The target is a rhodanese domain-containing protein from Cylindrotheca closterium.

Target sequence: MPFASIEDIKTSLENPNTVILDVRTTPEIRMSGKIEVEGHKWYQCACGPFSRDLRLNTDAWDKNAGVIVHCRSGHRSSAAKKILEGRGFENVLDGGGYSKLKKSLGLSEK

Starting nanobody, numbered sequentially along the chain rather than by an antibody scheme: QVQLVESGGGLVQAGGSLRLSCAASGSISDIISEGWYRQAPGKQRELVAAIIFGEETMYADSVKGRFTLSRDNAKNTVYLQMNSLKPEDTAVYYCNVEAYREYWGQGTQVTVSS

Folding the sequences together gives this model.
């Protein structure tokens, strides 16, 4: 089951320390916009489908809070999830692709 | 050190074509994306086209079907073929590469007369 259910994502967002990690490239974000959820920090770090690390310092992140990871279509977020789990995060949720996740969360365009 | 050098801009009549080139003056490792942005007078810089992780190409809606982005790996050069040009395409076009840092060219003017 590669993508988290919307119910699990919404439950994770009840914790104010849960963060959103966008692993898309800068051009992708510039074209589409970003998923921002009020009260939650947003981070960006481009990740390919075969990446073995993220160029992103997560040492100060709360490892007991959620990390909701998403990309454009859902393939790259799986790689990012594995990397974060290797860093000791236990609540990493693969949110899949940008358009579907944005719609599922009921967010307006941009 | 590494500079992106654009060429191929100029003046062209509506309906015409131009091909922009972007060559790096040296090696850039671990490229994430490469492509073109443009900025028209009085407007914000906007993405035109980009190659993502050397695999997938994306285009702004306003240029789909008219512009083609491609890469020549042997020459380490990215090309933007612009066909069916319109006055609305008039802008300074900037080459961009995203890696461990973001690299920008100095820009090349494209002017499309009616």
């Amino acid at each position: 089951m590669p993508f988290a259910s919307i119910e699990d994502i919404k439950t994770s967002l009840e914790n104010p320390n849960t963060v959103i990690l966008d692993v898309r490239t800068t051009p992708e974000i510039r074209m589409s916009g970003k998923i921002e959820v009020e009260g939650h920090k947003w981070y960006q770090c481009a990740c390919g489908p075969f990446s073995r690390d993220l160029r992103l310092n997560t040492d100060a992140w709360d490892k007991n809070a959620g990390v909701i990871v998403h990309c454009r279509s859902g393939h790259r977020s799986s790689a990012a999830k594995k990397i974060l789990e290797g860093r000791g995060f236990e609540n990493v949720l693969d949110g899949g692709g940008y358009s579907k996740l944005k719609k599922s969360l009921g967010l307006s365009e941009k | 050190q590494v500079q992106l050098v654009e060429s191929g801009g100029g003046l062209v009549q509506a309906g015409g074509s131009l091909r922009l080139s972007c060559a790096a003056s040296g090696s850039i490792s671990d490229i994430i994306s490469e492509g073109w942005y443009r900025q028209a007078p009085g407007k914000q810089r906007e993405l035109v086209a980009a190659i993502i992780f050397g695999e997938e190409t994306m285009y702004a809606d306003s240029v789909k079907g008219r512009f083609t982005l491609s890469r020549d790996n042997a020459k380490n050069t990215v090309y933007l073929q612009m066909n069916s040009l319109k006055p609305e395409d008039t802008a300074v076009y900037y080459c961009n590469v995203e890696a461990y840092r973001e690299y920008w060219g100095q820009g090349t003017q494209v002017t499309v007369s009616s």

Every structure and outcome described here is a model's prediction, and none comes from an experiment.

## Design 1: I32F, A50Y, E56K, E102V

After these four replacements, the binder is predicted to lose affinity relative to the incumbent, the best design so far, which for now is the starting nanobody.

In the incumbent, I32 in CDR1 rests against the target's T25 and A46, and A50 in CDR2 against its P27. The binder's E56 and E102 form salt bridges with the target's R72 and R30, respectively. The variant has no reliable pose, so its contacts are unknown. Added bulk or the removal of acids facing arginines could be responsible.

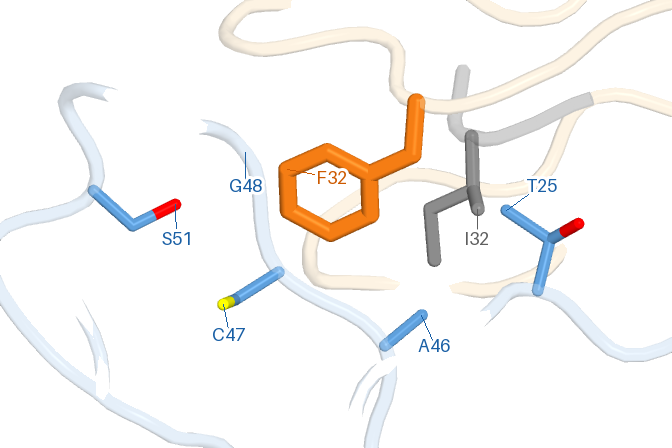
I32F near the target's T25, A46 and C47, with the old side chain gray, the new one orange and target residues blue. These views use one predicted model apiece and draw its polar contacts as dashes; the text counts only contacts that most of the models share.

## Design 2: F53I, M58L

Binding-wise, the F53I, M58L variant is predicted to be impaired.

Both positions are in CDR2. F53 spreads its ring over the target's T25, the A46–G48 loop and R76, while M58 lies against the target's helical E28 and M31. The new side chains are still hydrophobic but shorter and branched. They may fit less well together here, although no trustworthy pose is available to show it.

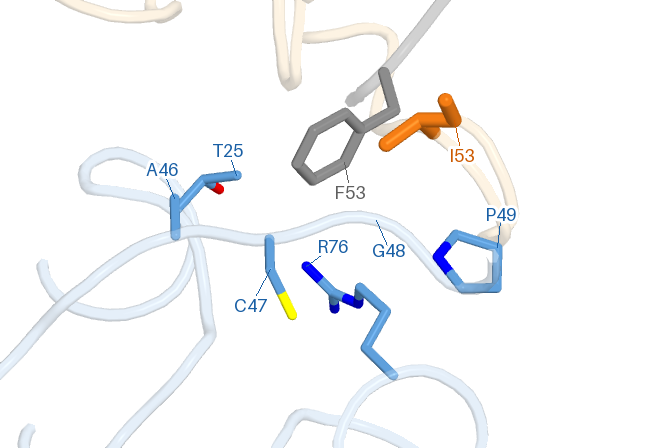
F53I beside the target's T25, A46–P49 and R76.

## Design 3: E56D, Y59S, E98L, Y100R

The way I read the prediction, this set is a large loss for binding.

E98 in CDR3 hydrogen-bonds to the target's T26, including its backbone, which a leucine side chain cannot do. E56D shortens the acid that reaches the target's R72. Y59 and Y100 only graze the target's M31 and R55, though Y100R would bring like charges together. The variant's placement is uncertain, and the blame cannot be divided.

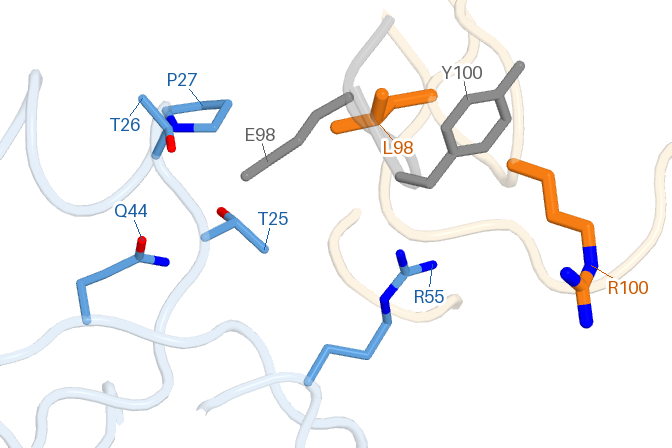
E98L and Y100R with the target's T25–P27, Q44 and R55.

## Design 4: E102P

The computed verdict on E102P is sharply reduced binding.

This lone CDR3 replacement removes the salt bridge to the target's R30, and the model no longer places the binder with confidence. Proline also restricts the backbone and lacks an amide hydrogen, so it may distort CDR3. The result therefore does not show that the charge itself is essential.

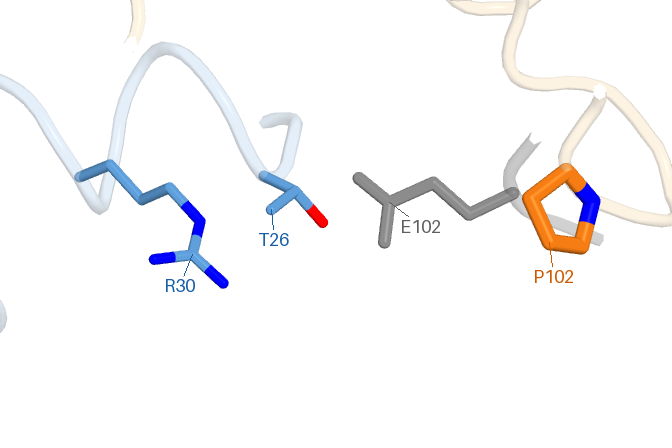
E102P near the target's T26 and R30.

## Design 5: A50G, E56L

The predicted outcome of A50G with E56L for engagement of the target is a large loss.

Glycine removes the methyl group that touches the target's P27 and makes the backbone more flexible. Leucine puts an uncharged group where E56 pairs with the target's R72. Either could matter, and no dependable pose emerges to help tell them apart.

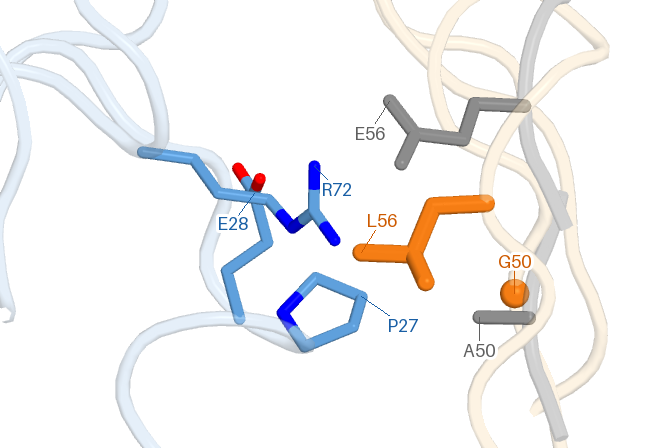
A50G and E56L with the target's P27, E28 and R72.

## Design 6: S33N, Y100M

The S33N, Y100M variant is built from the incumbent. Toward the target, it is predicted to be much the weaker binder.

S33 in CDR1 sits against the target's P27, whereas Y100 merely brushes its R55. The larger asparagine may crowd the proline, but the variant's pose is unresolved and Y100M may contribute too.

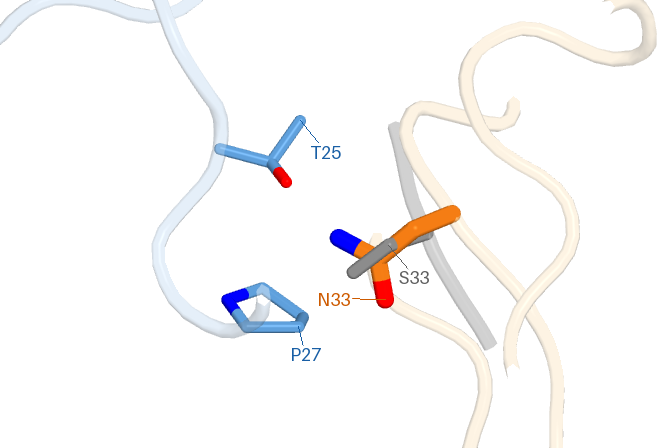
S33N beside the target's T25 and P27.

## Design 7: I52S, F53W, E56Y, Y100E

With these replacements, the binder is expected to show a loss in affinity against the incumbent.

I52 in CDR2 covers the target's T25, P27 and E28, and serine gives up that hydrophobic surface. F53W enlarges the neighboring ring, and E56Y removes the acid facing the target's R72. Y100E could in principle attract the target's R55, but the model offers no firm pose in which to check.

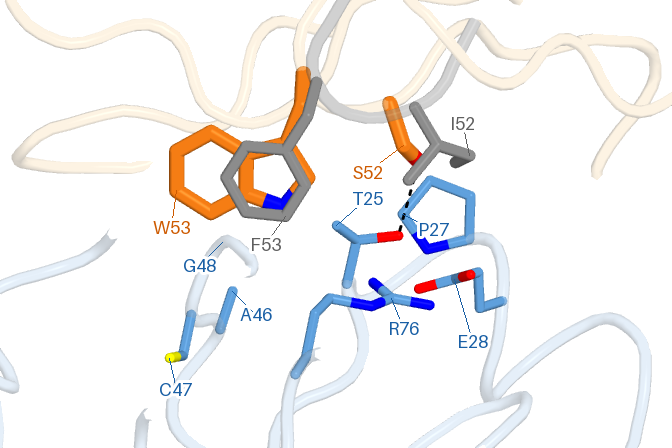
I52S and F53W among the target's T25, P27, E28, A46–G48 and R76.

## Design 8: I52V, M58F

For binding, the I52V, M58F variant is modelled as severely impaired.

Both original residues touch the target's E28, with I52 also reaching T25 and P27, and M58 reaching M31. Valine trims a carbon, while phenylalanine puts a rigid ring in place of a flexible chain. The ring may fit poorly against the helix, though the uncertain pose leaves that a guess.

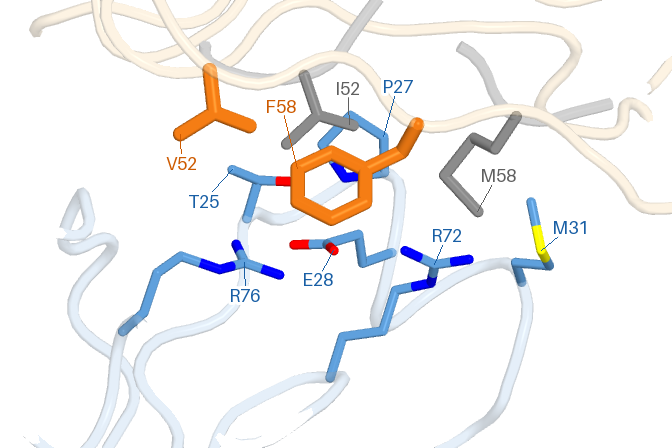
I52V and M58F with the target's T25, P27, E28, M31, R72 and R76.

## Design 9: F53Y

As I see it, F53Y is a major predicted loss for binding.

The only addition is a hydroxyl on the ring that lies against the target's T25, A46–G48 and R76, yet no convincing pose remains. The site may lack room for it, or may bury it without a hydrogen-bond partner. Even a conservative replacement can matter greatly at a closely packed position.

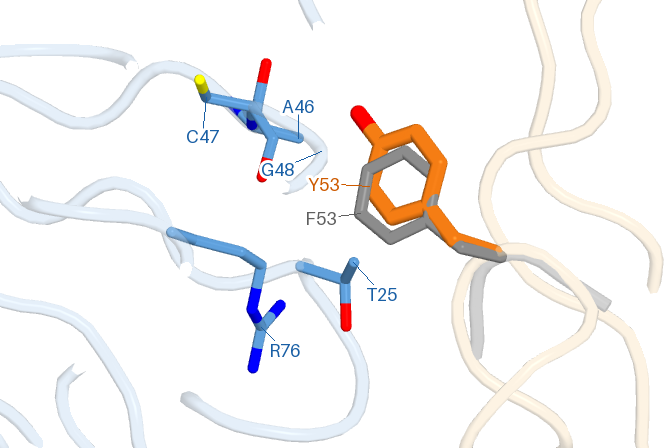
F53Y against the target's T25, A46–G48 and R76.

## Design 10: I32V, I52L, F53I, Y100H

The predicted verdict on this set is improved binding, and it becomes the incumbent with all four replacements carried forward.

V32 keeps the contacts with the target's T25 and A46. L52 holds P27 and E28 but releases T25, which the binder's S33 now touches. I53 retains only the target's G48, while H100 settles against R55, which tyrosine only skimmed. The binder's E56 loses its salt bridge to R72, and its E55 moves against that arginine, at the price of nearing the target's like-charged E28.

Smaller side chains may let the interface settle differently, but no single replacement earns the credit. F53I also appears in the unsuccessful design 2, so its company seems to matter.

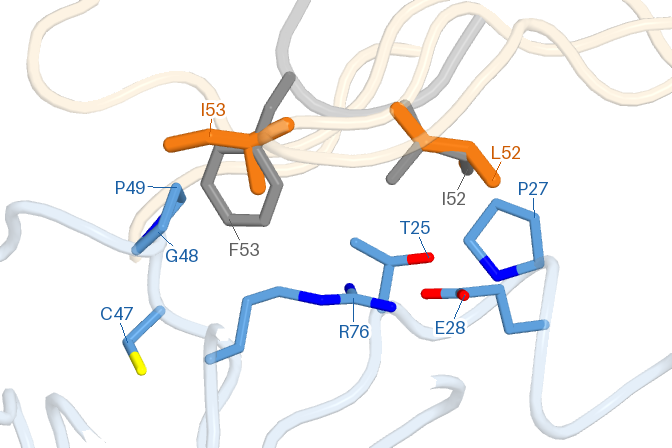
F53I and I52L with the target's T25, P27, E28, C47–P49 and R76.

## Design 11: G54Y

For engagement of the target, the computed outcome of G54Y is a steep loss.

G54 in CDR2 lies just within reach of the target's P49. Tyrosine might seem able to fill that space, but the variant cannot be placed reliably. The ring may collide with the target's loop, or CDR2 may need a backbone shape that glycine adopts most easily.

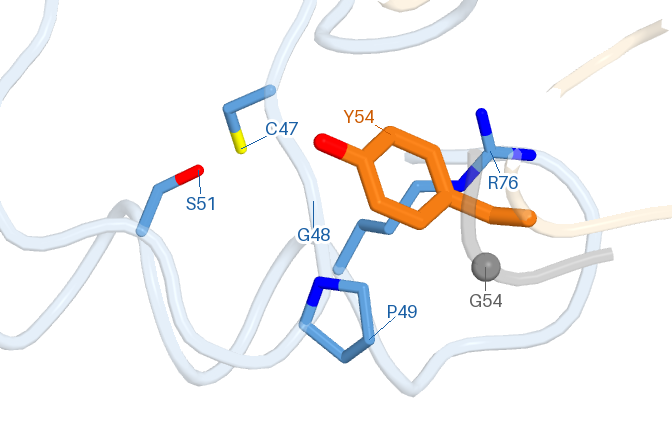
G54Y near the target's C47–P49, S51 and R76.

## Design 12: I53T, G54D, E55G, E98G

Built from the incumbent, this variant is predicted to be by far the weaker binder.

In the incumbent, E55 forms a salt bridge with the target's R76, hydrogen-bonds to S73 and leans on R72. E98 hydrogen-bonds to the target's T26. Glycines erase both side chains, while I53T and G54D add polarity beside the target's G48 and P49. Losing the polar anchors is a plausible cause, though no pose is secure enough to confirm it.

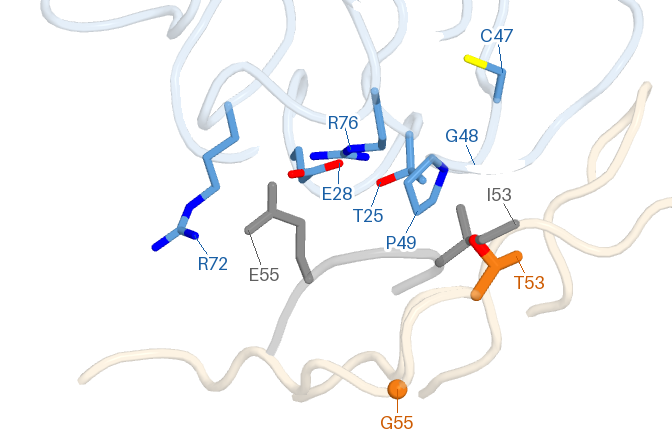
E55G and I53T overlaid on the incumbent's pose, near the target's E28, G48, P49, R72 and R76.

## Design 13: V32L, S33Y

After V32L and S33Y, the binder is expected to fall well below the incumbent in affinity.

These CDR1 neighbors both touch the target's T25, with V32 also on A46 and S33 on P27. Both grow, and the model finds no settled pose. I suspect the tyrosine, since position 32 holds the leucine-sized isoleucine in the starting design, but neither replacement is tested alone.

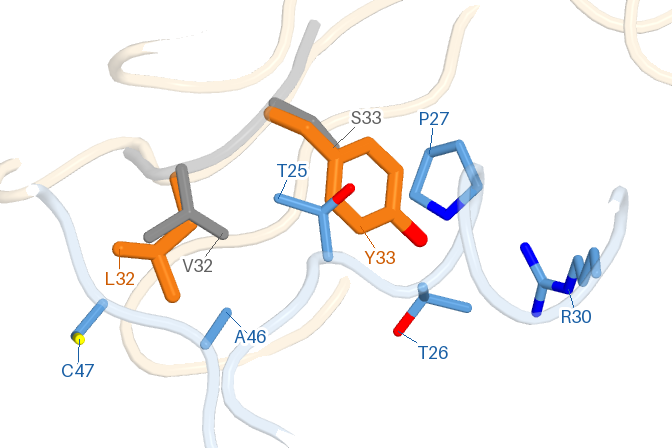
V32L and S33Y overlaid on the incumbent's pose, beside the target's T25–P27, R30, A46 and C47.

## Design 14: V32I, I53F, E98Y, A99D

Binding-wise, this variant is predicted to be heavily impaired.

V32I and I53F restore starting residues facing the target's T25 and A46–G48 loop. E98Y swaps the carboxylate bonded to the target's T26 for a bulky ring, and A99D adds charge at a CDR3 position with no lasting target contact. The T26 hydrogen bonds are a likely casualty, but the variant's contacts cannot be read with confidence.

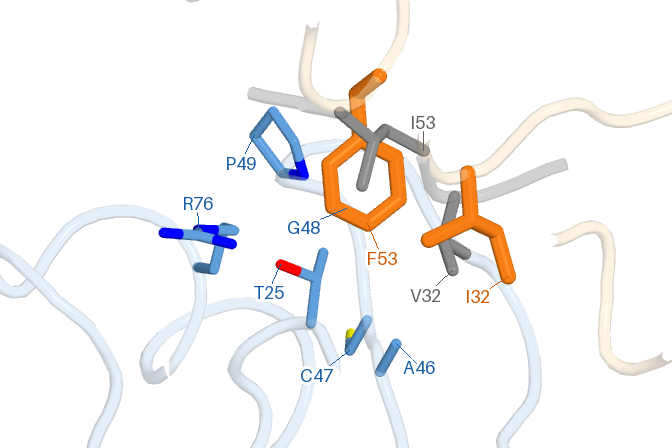
I53F and V32I with the target's T25, A46–P49 and R76.

## Design 15: S33Y, E55A

To my eye, the prediction makes S33Y with E55A a large loss for binding.

Tyrosine again replaces the small serine beside the target's T25 and P27. Alanine would relieve repulsion from the target's E28, but cannot keep the bonds to its S73 and R76. With no credible pose, crowding and lost polar contacts both remain possible explanations.

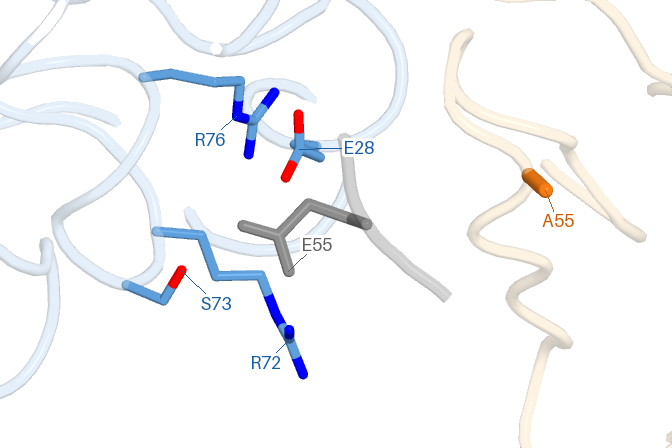
E55A overlaid on the incumbent's pose, with the target's E28, R72, S73 and R76.

## Design 16: S33H, E98Y

The modelled verdict on S33H with E98Y is greatly reduced binding.

S33 and E98 together contact the target's T25–P27, where a loop leads into a helix. Backbone amides at the start of a helix are often free to donate hydrogen bonds, which may be why a carboxylate suits T26. Two rings could crowd this spot and disrupt that bonding, although the variant's pose is undetermined.

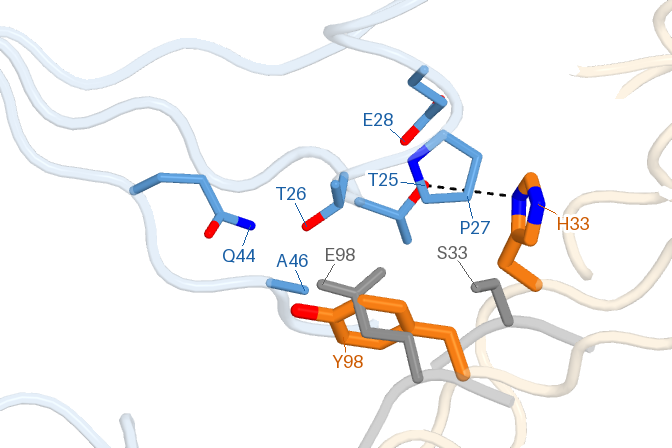
E98Y and S33H near the target's T25–E28, Q44 and A46.

## Design 17: L52V

The predicted outcome of L52V for engagement of the target is an improvement. The replacement is kept in the new incumbent.

Leucine touches the target's P27 and E28, and valine touches only E28. Nearby, the binder's I53 gains the target's P49, E56 makes a backbone hydrogen bond with R72, and M58 leaves P27 and reaches R72. The shorter side chain seems to let CDR2 seat better.

Here the credit belongs to one replacement. Valine at 52 also occurs in design 8, so that loss probably reflects M58F or the different surrounding residues.

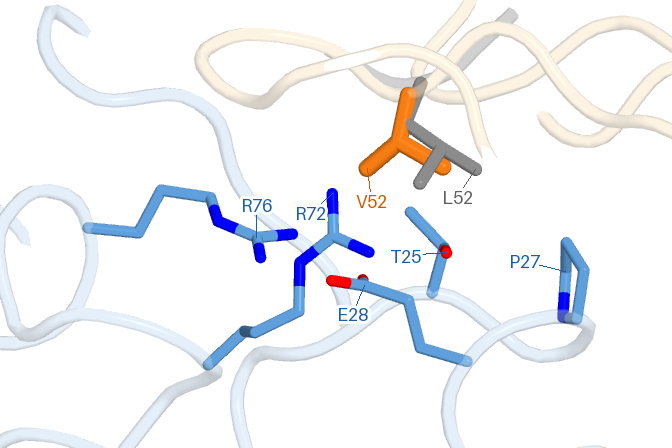
L52V with the target's T25, P27, E28, R72 and R76.

## Design 18: V32K, M58L

The V32K, M58L variant is made from the incumbent and is predicted to be the stronger binder. It takes over, carrying both replacements.

K32 keeps the target's A46 and C47 but leaves T25. It forms no salt bridge, so its hydrocarbon stem may be the useful part. L58 keeps E28 and R72 while trading M31 for P27. At the target's R30, the binder's framework R45 gains a backbone hydrogen bond, while Y37 loses its hydrogen bond and E102 its salt bridge. E102 also leaves the target's T26.

These exchanges do not clearly explain the gain, and neither replacement is isolated. The E102 salt bridge appears dispensable here, which suggests that proline's backbone effects matter in design 4.

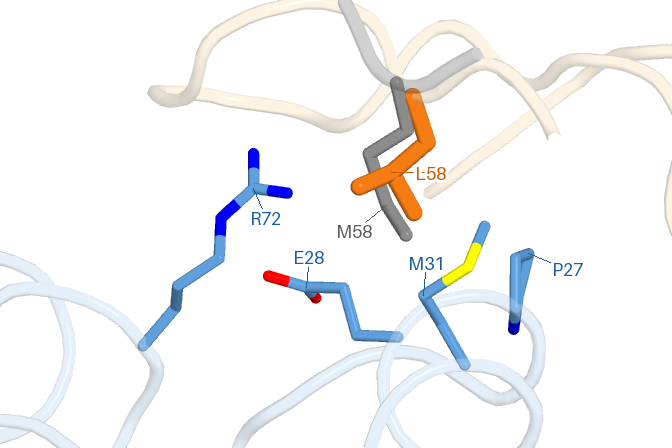
M58L beside the target's P27, E28, M31 and R72.

## Design 19: A50W

After A50W, the binder is predicted to show a large drop in affinity, and the incumbent stays.

A50 meets the target's P27, which the binder's S33, L47 and L58 also surround. Tryptophan probably cannot fit there, and the model produces no reliable pose. This agrees with the loss in design 1, which includes A50Y.

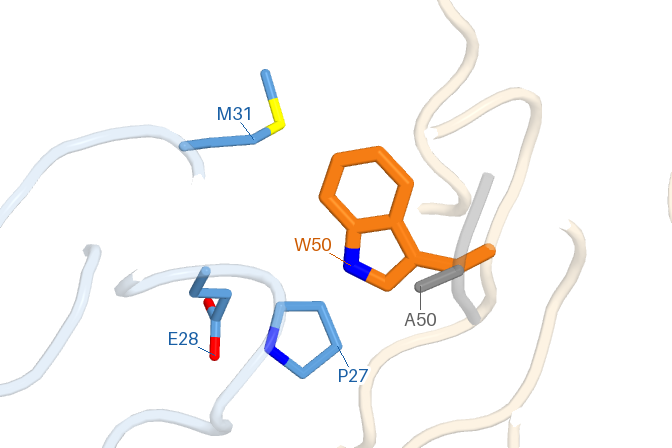
A50W against the target's P27, E28 and M31.

## What the target wants

The best design overall is design 18, which differs from the start by I32K, I52V, F53I, M58L and Y100H. It is predicted to bind far better than the starting nanobody, with a confidently modelled interface.

Final sequence: QVQLVESGGGLVQAGGSLRLSCAASGSISDIKSEGWYRQAPGKQRELVAAIVIGEETLYADSVKGRFTLSRDNAKNTVYLQMNSLKPEDTAVYYCNVEAHREYWGQGTQVTVSS

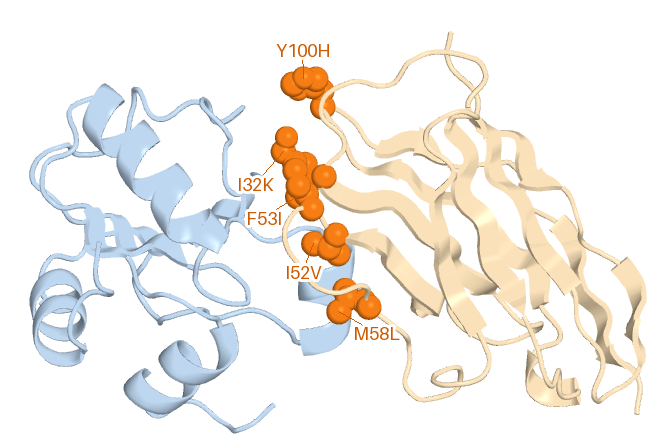
The final complex, with the target pale blue, the binder pale orange and the side chains that differ from the start as orange spheres.

The predictions favor compact side chains around the target's P27 and E28: serine at binder position 33, alanine at 50, valine at 52 and leucine at 58. The framework adds L47 against P27 and M31, and Y37 and R45 at R30. Along the target's A46–P49 loop, they favor nonpolar packing from I53 and probably the stem of K32, with glycine retained at 54. H100 supplies a contact with the target's R55.

They also favor keeping two binder glutamates. E98 hydrogen-bonds to the target's T26, and E55 bonds to S73 and forms salt bridges with R72 and R76 despite the nearby E28. Every variant replacing either is predicted to bind much worse, though always alongside other changes. The starting salt bridges from E56 and E102 appear less necessary.

The clearest things to avoid, each predicted to be harmful on its own, are tryptophan at 50, tyrosine at 53 or 54, and proline at 102. Larger residues at 33 also fare badly in every combination tried. Finally, the predictions favor judging replacements in context, since I53, V52 and L58 each appear in a losing design before joining the best one.